Minibinder recognition of an ATP-binding protein from Streptomycetaceae

The target was an ATP-binding protein from Streptomycetaceae, or possibly one domain of it. Its site was a largely helical surface with adjoining loops, and the binder was a minibinder of 78 residues.

Target sequence: MSDHCTAPEPPSPEVVTETAAPPAKAAEARAEAAAFVAALDPPPSPTAVQDLLLLVSELVTNAVRHAGSVTALAFGADEKALYVQVTDPSPDRPRQRVPDMTGAAGGFGWPLILRLARKVTVRNHTGPGKVILATMAR

Starting binder sequence: MLSPEEIQKVINEIVSLVREGKDEEASELFYKEFRKYGYQEKLDVLAKILIKLLEVLDDDDRYKEIQDRLFIALMKDQ

Modelled complex:
Amino acid sequence: MSDHCTAPEPPSPEVVTETAAPPAKAAEARAEAAAFVAALDPPPSPTAVQDLLLLVSELVTNAVRHAGSVTALAFGADEKALYVQVTDPSPDRPRQRVPDMTGAAGGFGWPLILRLARKVTVRNHTGPGKVILATMAR
Amino acid sequence: MLSPEEIQKVINEIVSLVREGKDEEASELFYKEFRKYGYQEKLDVLAKILIKLLEVLDDDDRYKEIQDRLFIALMKDQ
Repeated sequence: MSDHCTAPEPPSPEVVTETAAPPAKAAEARAEAAAFVAALDPPPSPTAVQDLLLLVSELVTNAVRHAGSVTALAFGADEKALYVQVTDPSPDRPRQRVPDMTGAAGGFGWPLILRLARKVTVRNHTGPGKVILATMAR
Repeated sequence: MLSPEEIQKVINEIVSLVREGKDEEASELFYKEFRKYGYQEKLDVLAKILIKLLEVLDDDDRYKEIQDRLFIALMKDQ
């Protein structure tokens, strides 16, 4: 008759859907993000869309610069949140780097990611590398 | 401290300077107007600038160049 869930469930893997091909660069990832949010009903706020495009840009740029590539990109949404999941081949976890003031180390994107996302989690990929899941308000 | 309307006006001016290729002037304006703000407040302003720049710049390398300049300006005096 009825099964009650008495506690909120965390987001699950079925909340996100992978793109058909991993992006080679941030512009491709932004195009995929734009297509994803254009299909949502109701549409996210204009501010959430802008924040998503910047977040995706920084996540993908981070993966390309520090891990060499993105192996998967996925998006999801529920009533309250947007989800971005980026998989890359590096097992090294992200950390805030002290800038060397020339920018040669390329470490400026992570502070933006942490500012834009409500939550960021990093987990090991079942193959090589890691999966970064960023959650932001819809 | 600037009002939200004054902050937006400065953001638009910075974006305009970048579109004109005046990257050093854009970074100096960012530094000058926001040097007395806290790190998180400066980062909020920077994010708004970058969002607008993503809309108007068609080159990821160009975008990355100005992002780096603005971050260096943000970290000045830190």

On the target, L54, P111 and L112 formed a nonpolar patch that continued onto a loop bearing P99, M101 and F108. The site's polar residues included R30, Q50, E58, R65 and R115. The binder met this surface with its third and fourth helices.

All structures and effects on binding here were computed, not measured. Each trial modified the parent sequence, meaning the best design up to that point. Mutations always refer to the binder, which, like the target, had a leucine at position 54.

1. Relative to the parent sequence, L43R made the predicted interaction with the target far weaker. Binder L43, on helix 3, had rested against target P111, L112 and R115. With arginine there, the binder could not be placed reliably, so its new contacts were unknown. A positive charge was probably a poor match for a nonpolar patch flanked by another arginine.

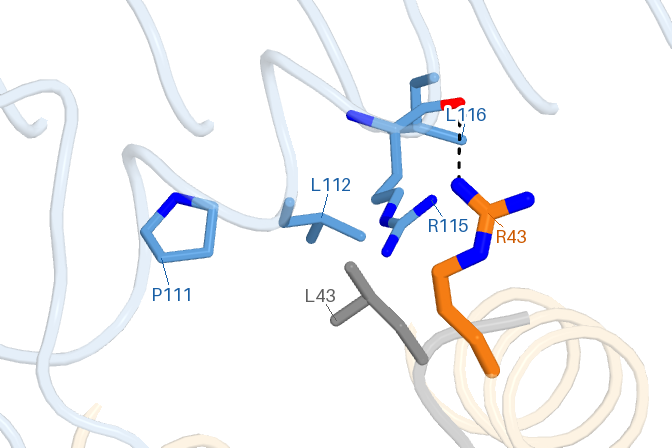
The L43R mutation, with the old side chain in gray, the new one in orange, and target P111, L112, R115 and L116 in blue. Dashes in these pictures mark polar contacts in a single prediction; the text follows the consensus of the predictions, so the two can differ.

2. The combination of D44K, D60Y and D68M seemed to hurt predicted binding severely. Binder D44 and D60 had formed salt bridges with target R115 and R30, respectively, while binder D68 lay against target F108. No dependable arrangement of the complex emerged. Removing both acidic partners of the arginines was a plausible cause, although no single mutation could be blamed.

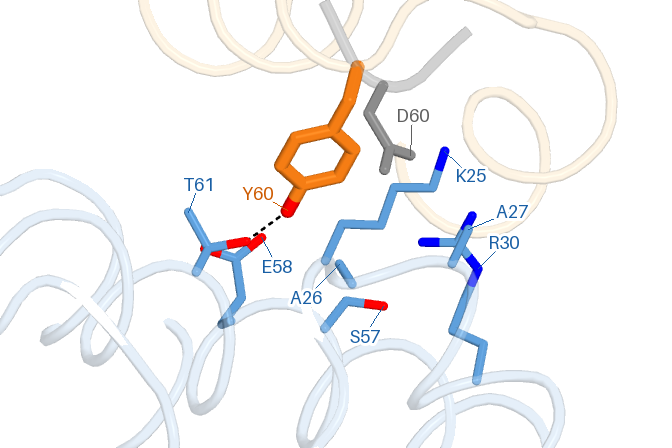
The D60Y mutation, shown with target residues including A27, R30, S57 and E58.

3. The mutation evaluated was L54H, and the result was predicted to bind far more loosely than the parent sequence. The binder's leucine, on helix 3, had touched both target R30 and target L54. Histidine stayed against R30 and added a hydrogen bond to it, but lost the target leucine. The polar bond apparently could not replace the contact between two nonpolar side chains.

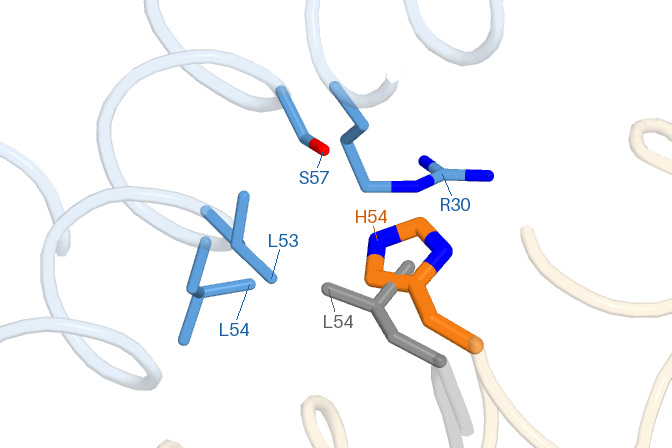
The L54H mutation, with target R30, L53, L54 and S57.

4. Against the parent sequence, I51L was predicted to leave a poorer binder. At this helix 3 position, isoleucine and leucine both lay against target Q50 and L54, so the contacts did not explain the decline. The two isomers branch at different carbons, which may have altered the fit.

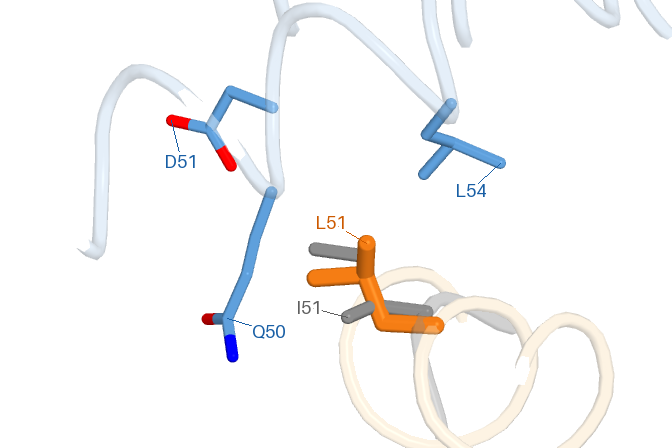
The I51L mutation, with target Q50, D51 and L54.

5. Together, D44T, L54M and D68G made the computed interaction far weaker than that of the parent sequence. Threonine replaced the salt bridge to target R115 with a hydrogen bond, and glycine gave up most of the contact with target F108. Methionine kept target R30 and L54 and also reached target L53. The losses may have outweighed that addition, but the three effects could not be separated.

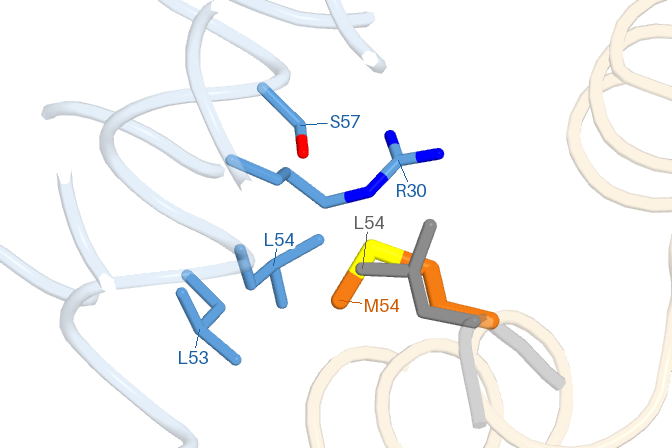
The L54M mutation, with target R30, L53, L54 and S57.

6. In the prediction, Y39P, D60W and I72Y appeared to do great harm to binding. Binder Y39 had only grazed target Q96 and P111, whereas binder D60 had paired with target R30 and binder I72 had leaned on target M101. The variant's position on the target was uncertain. Proline can disturb a helix, tryptophan cannot form a salt bridge, and tyrosine needs more room than isoleucine, so any of them might have contributed.

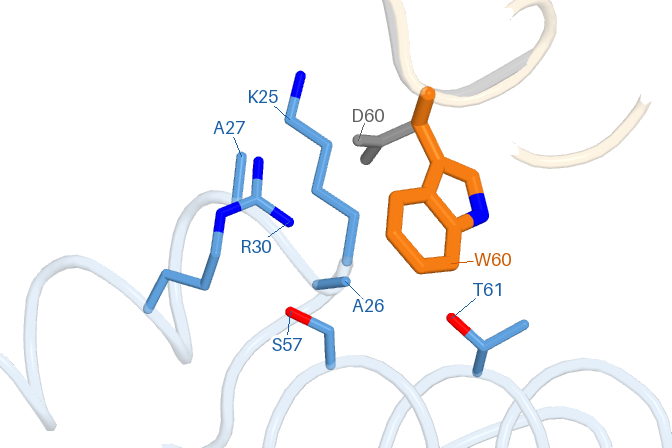
The D60W mutation, shown with target residues including A27, R30, S57 and T61.

7. The variant carrying D44Y, L54T and M75F was modelled as a far looser binder than the parent sequence. Tyrosine lay against target R115 without the former salt bridge. Threonine retained target R30 but lost target L54, and phenylalanine, on helix 4, retained target P99 but lost target M101. Each mutation thus gave up an interaction, and their shares of the damage were unresolved.

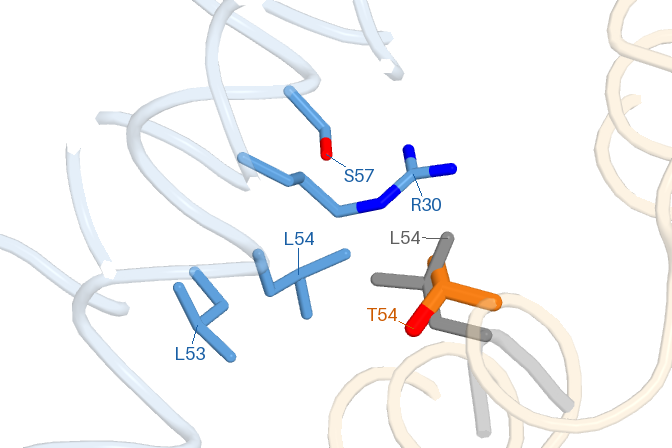
The L54T mutation, with target R30, L53, L54 and S57.

8. On its own, D68M was predicted to leave a much poorer binder than the parent sequence. Both side chains at this helix 4 position touched target F108, but binder K64 lost its packing against target R65. Although methionine usually suits an aromatic neighbor, the aspartate's charge may have mattered more near these basic residues. This mutation could therefore have contributed to the outcome of trial 2.

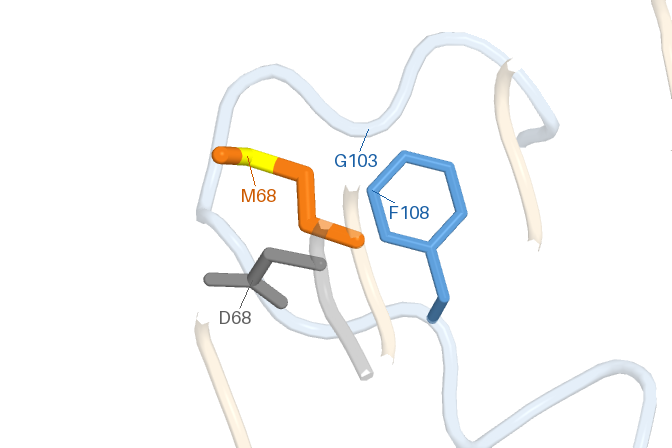
The D68M mutation, with target G103 and F108.

9. Compared with the parent sequence, I51N greatly weakened the modelled interaction. Asparagine preserved the contacts with target Q50 and L54 and added a hydrogen bond to target D51. That bond probably did not repay the cost of taking an amide out of water and setting it beside a leucine. Taken with I51L, the result suggested that both shape and nonpolar character counted here.

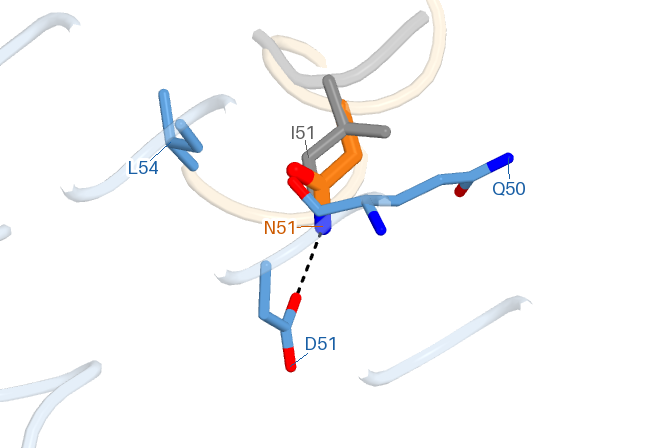
The I51N mutation, with target Q50, D51 and L54.

10. K64R seemed to matter little for predicted binding. Binder K64, on helix 4, had lain against target R65, bringing two positive charges close together. Arginine gained a salt bridge to target E58, along with a hydrogen bond and packing against target T61, yet remained beside R65. The contacts left the outcome unexplained, although the persisting repulsion may have limited any benefit.

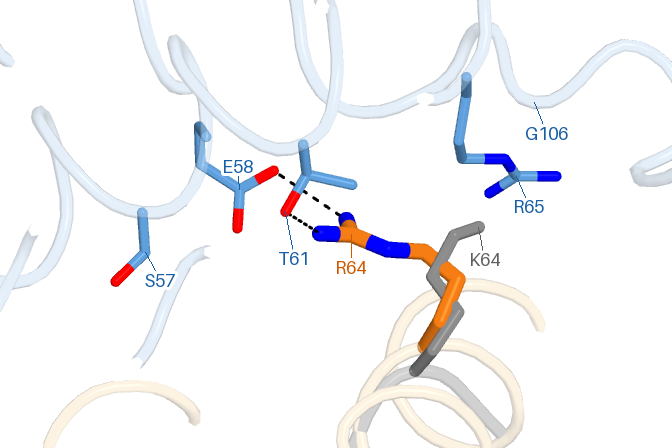
The K64R mutation, shown with target residues including E58, T61 and R65.

11. With Y39R, the binder was expected to hold the target more loosely than the parent sequence did. The tyrosine on helix 3 had only brushed target Q96 and P111, and arginine brushed P111 alone. Elsewhere, binder L50 lost target L112 and binder K64 parted from target R65. The cost may therefore have been indirect, arising from a shift in how the helices sat.

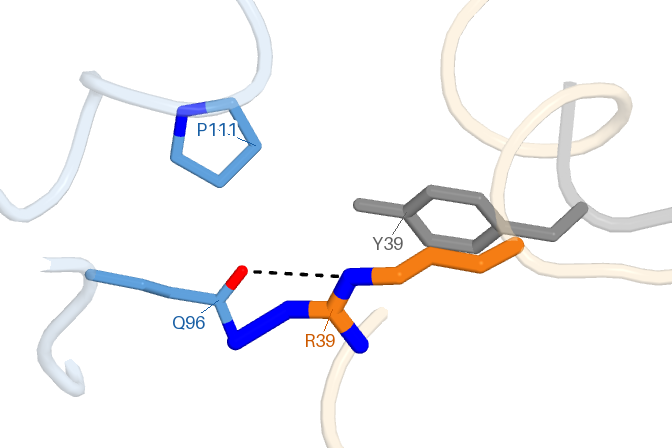
The Y39R mutation, with target Q96 and P111.

12. Against the parent sequence, Q40F was predicted to give a better binder. The glutamine on helix 3 had made a hydrogen bond to target R115, whereas phenylalanine lay against that arginine, which binder L43 ceased to touch. An aromatic ring can associate with both the flat charged group and the carbon chain of arginine, which may explain the gain. Q40F was carried forward.

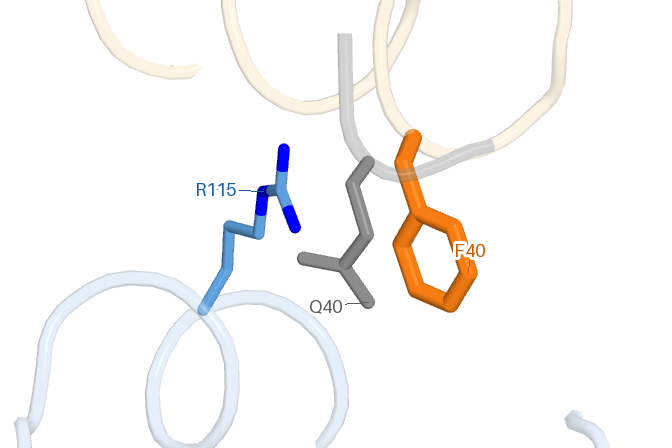
The Q40F mutation, with target R115.

13. Relative to the new parent sequence, L50R made the computed interaction far weaker. Binder L50, on helix 3, had been in contact with target L54, and the variant yielded no trustworthy binding geometry. As at binder position 43, the likely difficulty was a long, charged side chain facing nonpolar surface.

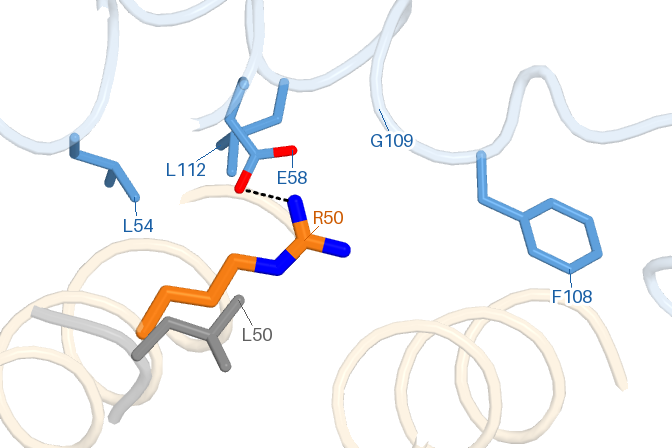
The L50R mutation, with target L54, E58, F108, G109 and L112.

14. K64Q seemed to help predicted binding. Glutamine maintained the contact with target R65 without the lysine's positive charge. Binder D68 now formed a salt bridge with that arginine, and binder F71 reached target P99. Since arginine at position 64 had kept the charge and brought no gain, relief of repulsion was a reasonable explanation. K64Q joined Q40F in the parent sequence.

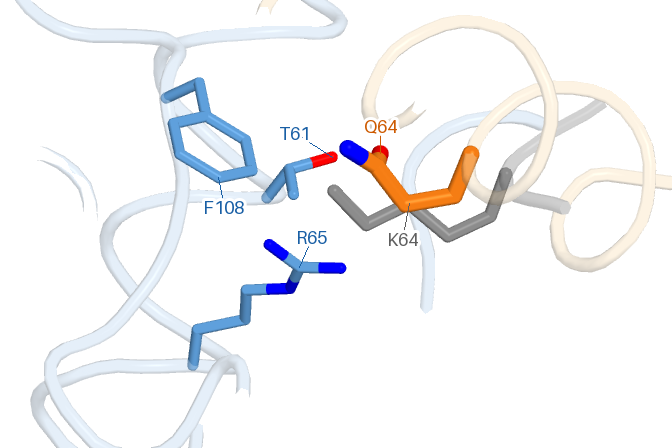
The K64Q mutation, with target T61, R65 and F108.

15. The mutation under evaluation was L54V, and it produced a far looser predicted binder than the parent sequence. Valine touched target R30 but no longer target L54. Binder L50 and F71 gained contact with target L112, while binder D68 lost its bridge to target R65 and binder F71 left target P99. Because valine is also nonpolar, the position appeared to need leucine's reach as well as its hydrophobicity.

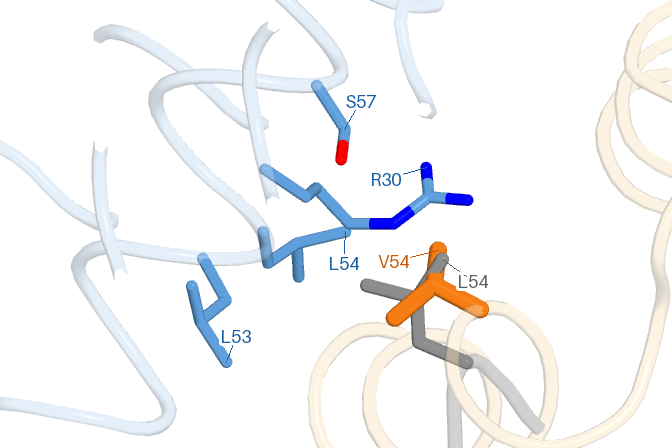
The L54V mutation, with target R30, L53, L54 and S57.

16. A47I, E55Q and K76R were together predicted to leave a better binder than the parent sequence. On helix 3, the small A47 had scarcely reached target L54 and L112, whereas isoleucine settled against both and against target R115 and L116. Binder Q55 lost the glutamate's hydrogen bond to target Q50, and position 76 had no lasting target contact before or after. Binder L50, Q67 and F71 also gained target L112, though binder L43 lost target P111. Fuller packing at position 47 was a plausible explanation, but it was not tested alone. All three mutations were carried forward.

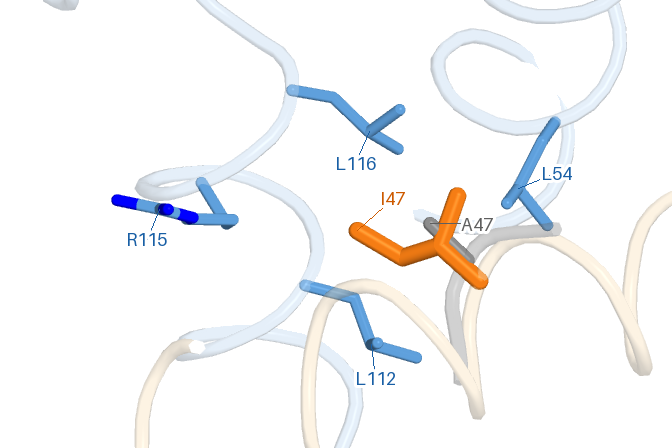
The A47I mutation, with target L54, L112, R115 and L116.

17. Relative to the parent sequence, D60E made the predicted interaction neither appreciably stronger nor weaker. Glutamate on helix 4 preserved the salt bridge to target R30 and additionally touched target A27. The charge pair apparently tolerated either side-chain length, and the parent sequence kept D60.

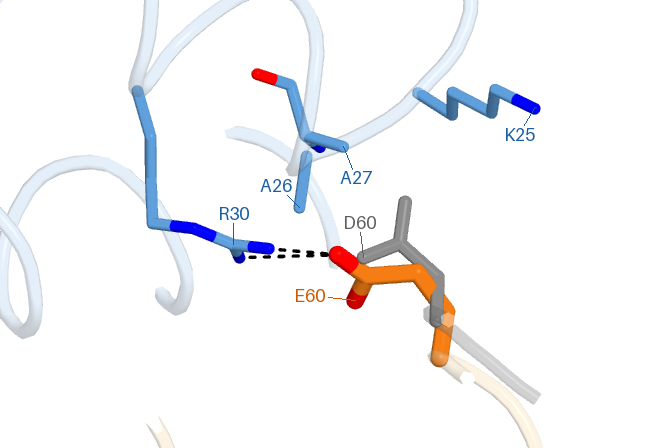
The D60E mutation, with target K25, A26, A27 and R30.

18. M75L seemed to make little difference to computed binding. Like methionine, leucine at this helix 4 position lay against target P99, and it also met target F108. Either nonpolar side chain appeared adequate beside the loop, and M75 was retained.

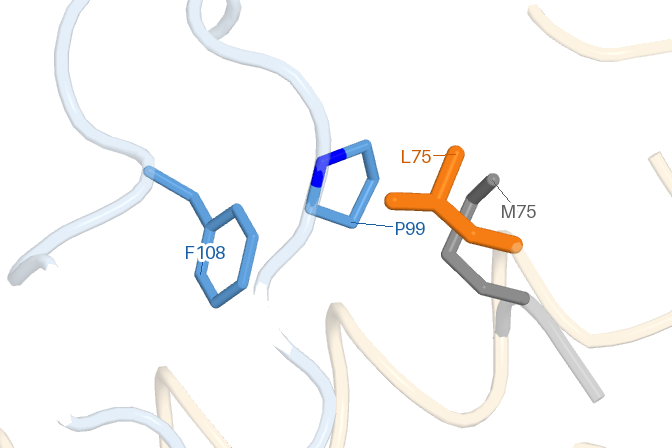
The M75L mutation, with target P99 and F108.

The best design overall came from trial 16 and carried Q40F, A47I, E55Q, K64Q and K76R. It was predicted to bind far better than the starting design, and its interface was modelled with confidence.

Final binder sequence: MLSPEEIQKVINEIVSLVREGKDEEASELFYKEFRKYGYFEKLDVLIKILIKLLQVLDDDDRYQEIQDRLFIALMRDQ

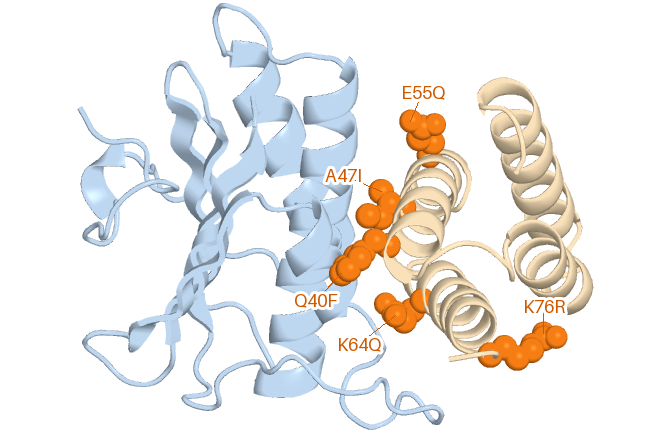
The whole final complex, with the target in pale blue, the binder in pale orange, and the side chains that differ from the start as orange spheres.

The predictions favored a nonpolar face on helix 3, with binder L43, I47, L50, I51 and L54 covering the patch around target L54 and L112. Shape mattered within that face: position 51 preferred isoleucine to leucine or asparagine, and position 54 preferred leucine to valine or histidine. On helix 4, binder F71, I72 and M75 covered the target loop bearing P99, M101 and F108, with leucine serving about equally well at position 75.

Around this core, the favored design complemented the target's arginines. Target R115 was met by an aromatic ring at binder position 40 and an acid at 44, and target R30 by either acid at 60. Near target R65, the predictions preferred neutral glutamine at binder position 64 and retention of aspartate at 68, although that residue's salt bridge was not evident in the final model. Binder Y63 and Q67 supplied hydrogen bonds to target E58 but were never varied. The changes to avoid, on these predictions, were arginine at binder positions 39, 43 and 50, methionine at 68, and any trade of well-fitted nonpolar side chains at 51 or 54 for an extra hydrogen bond.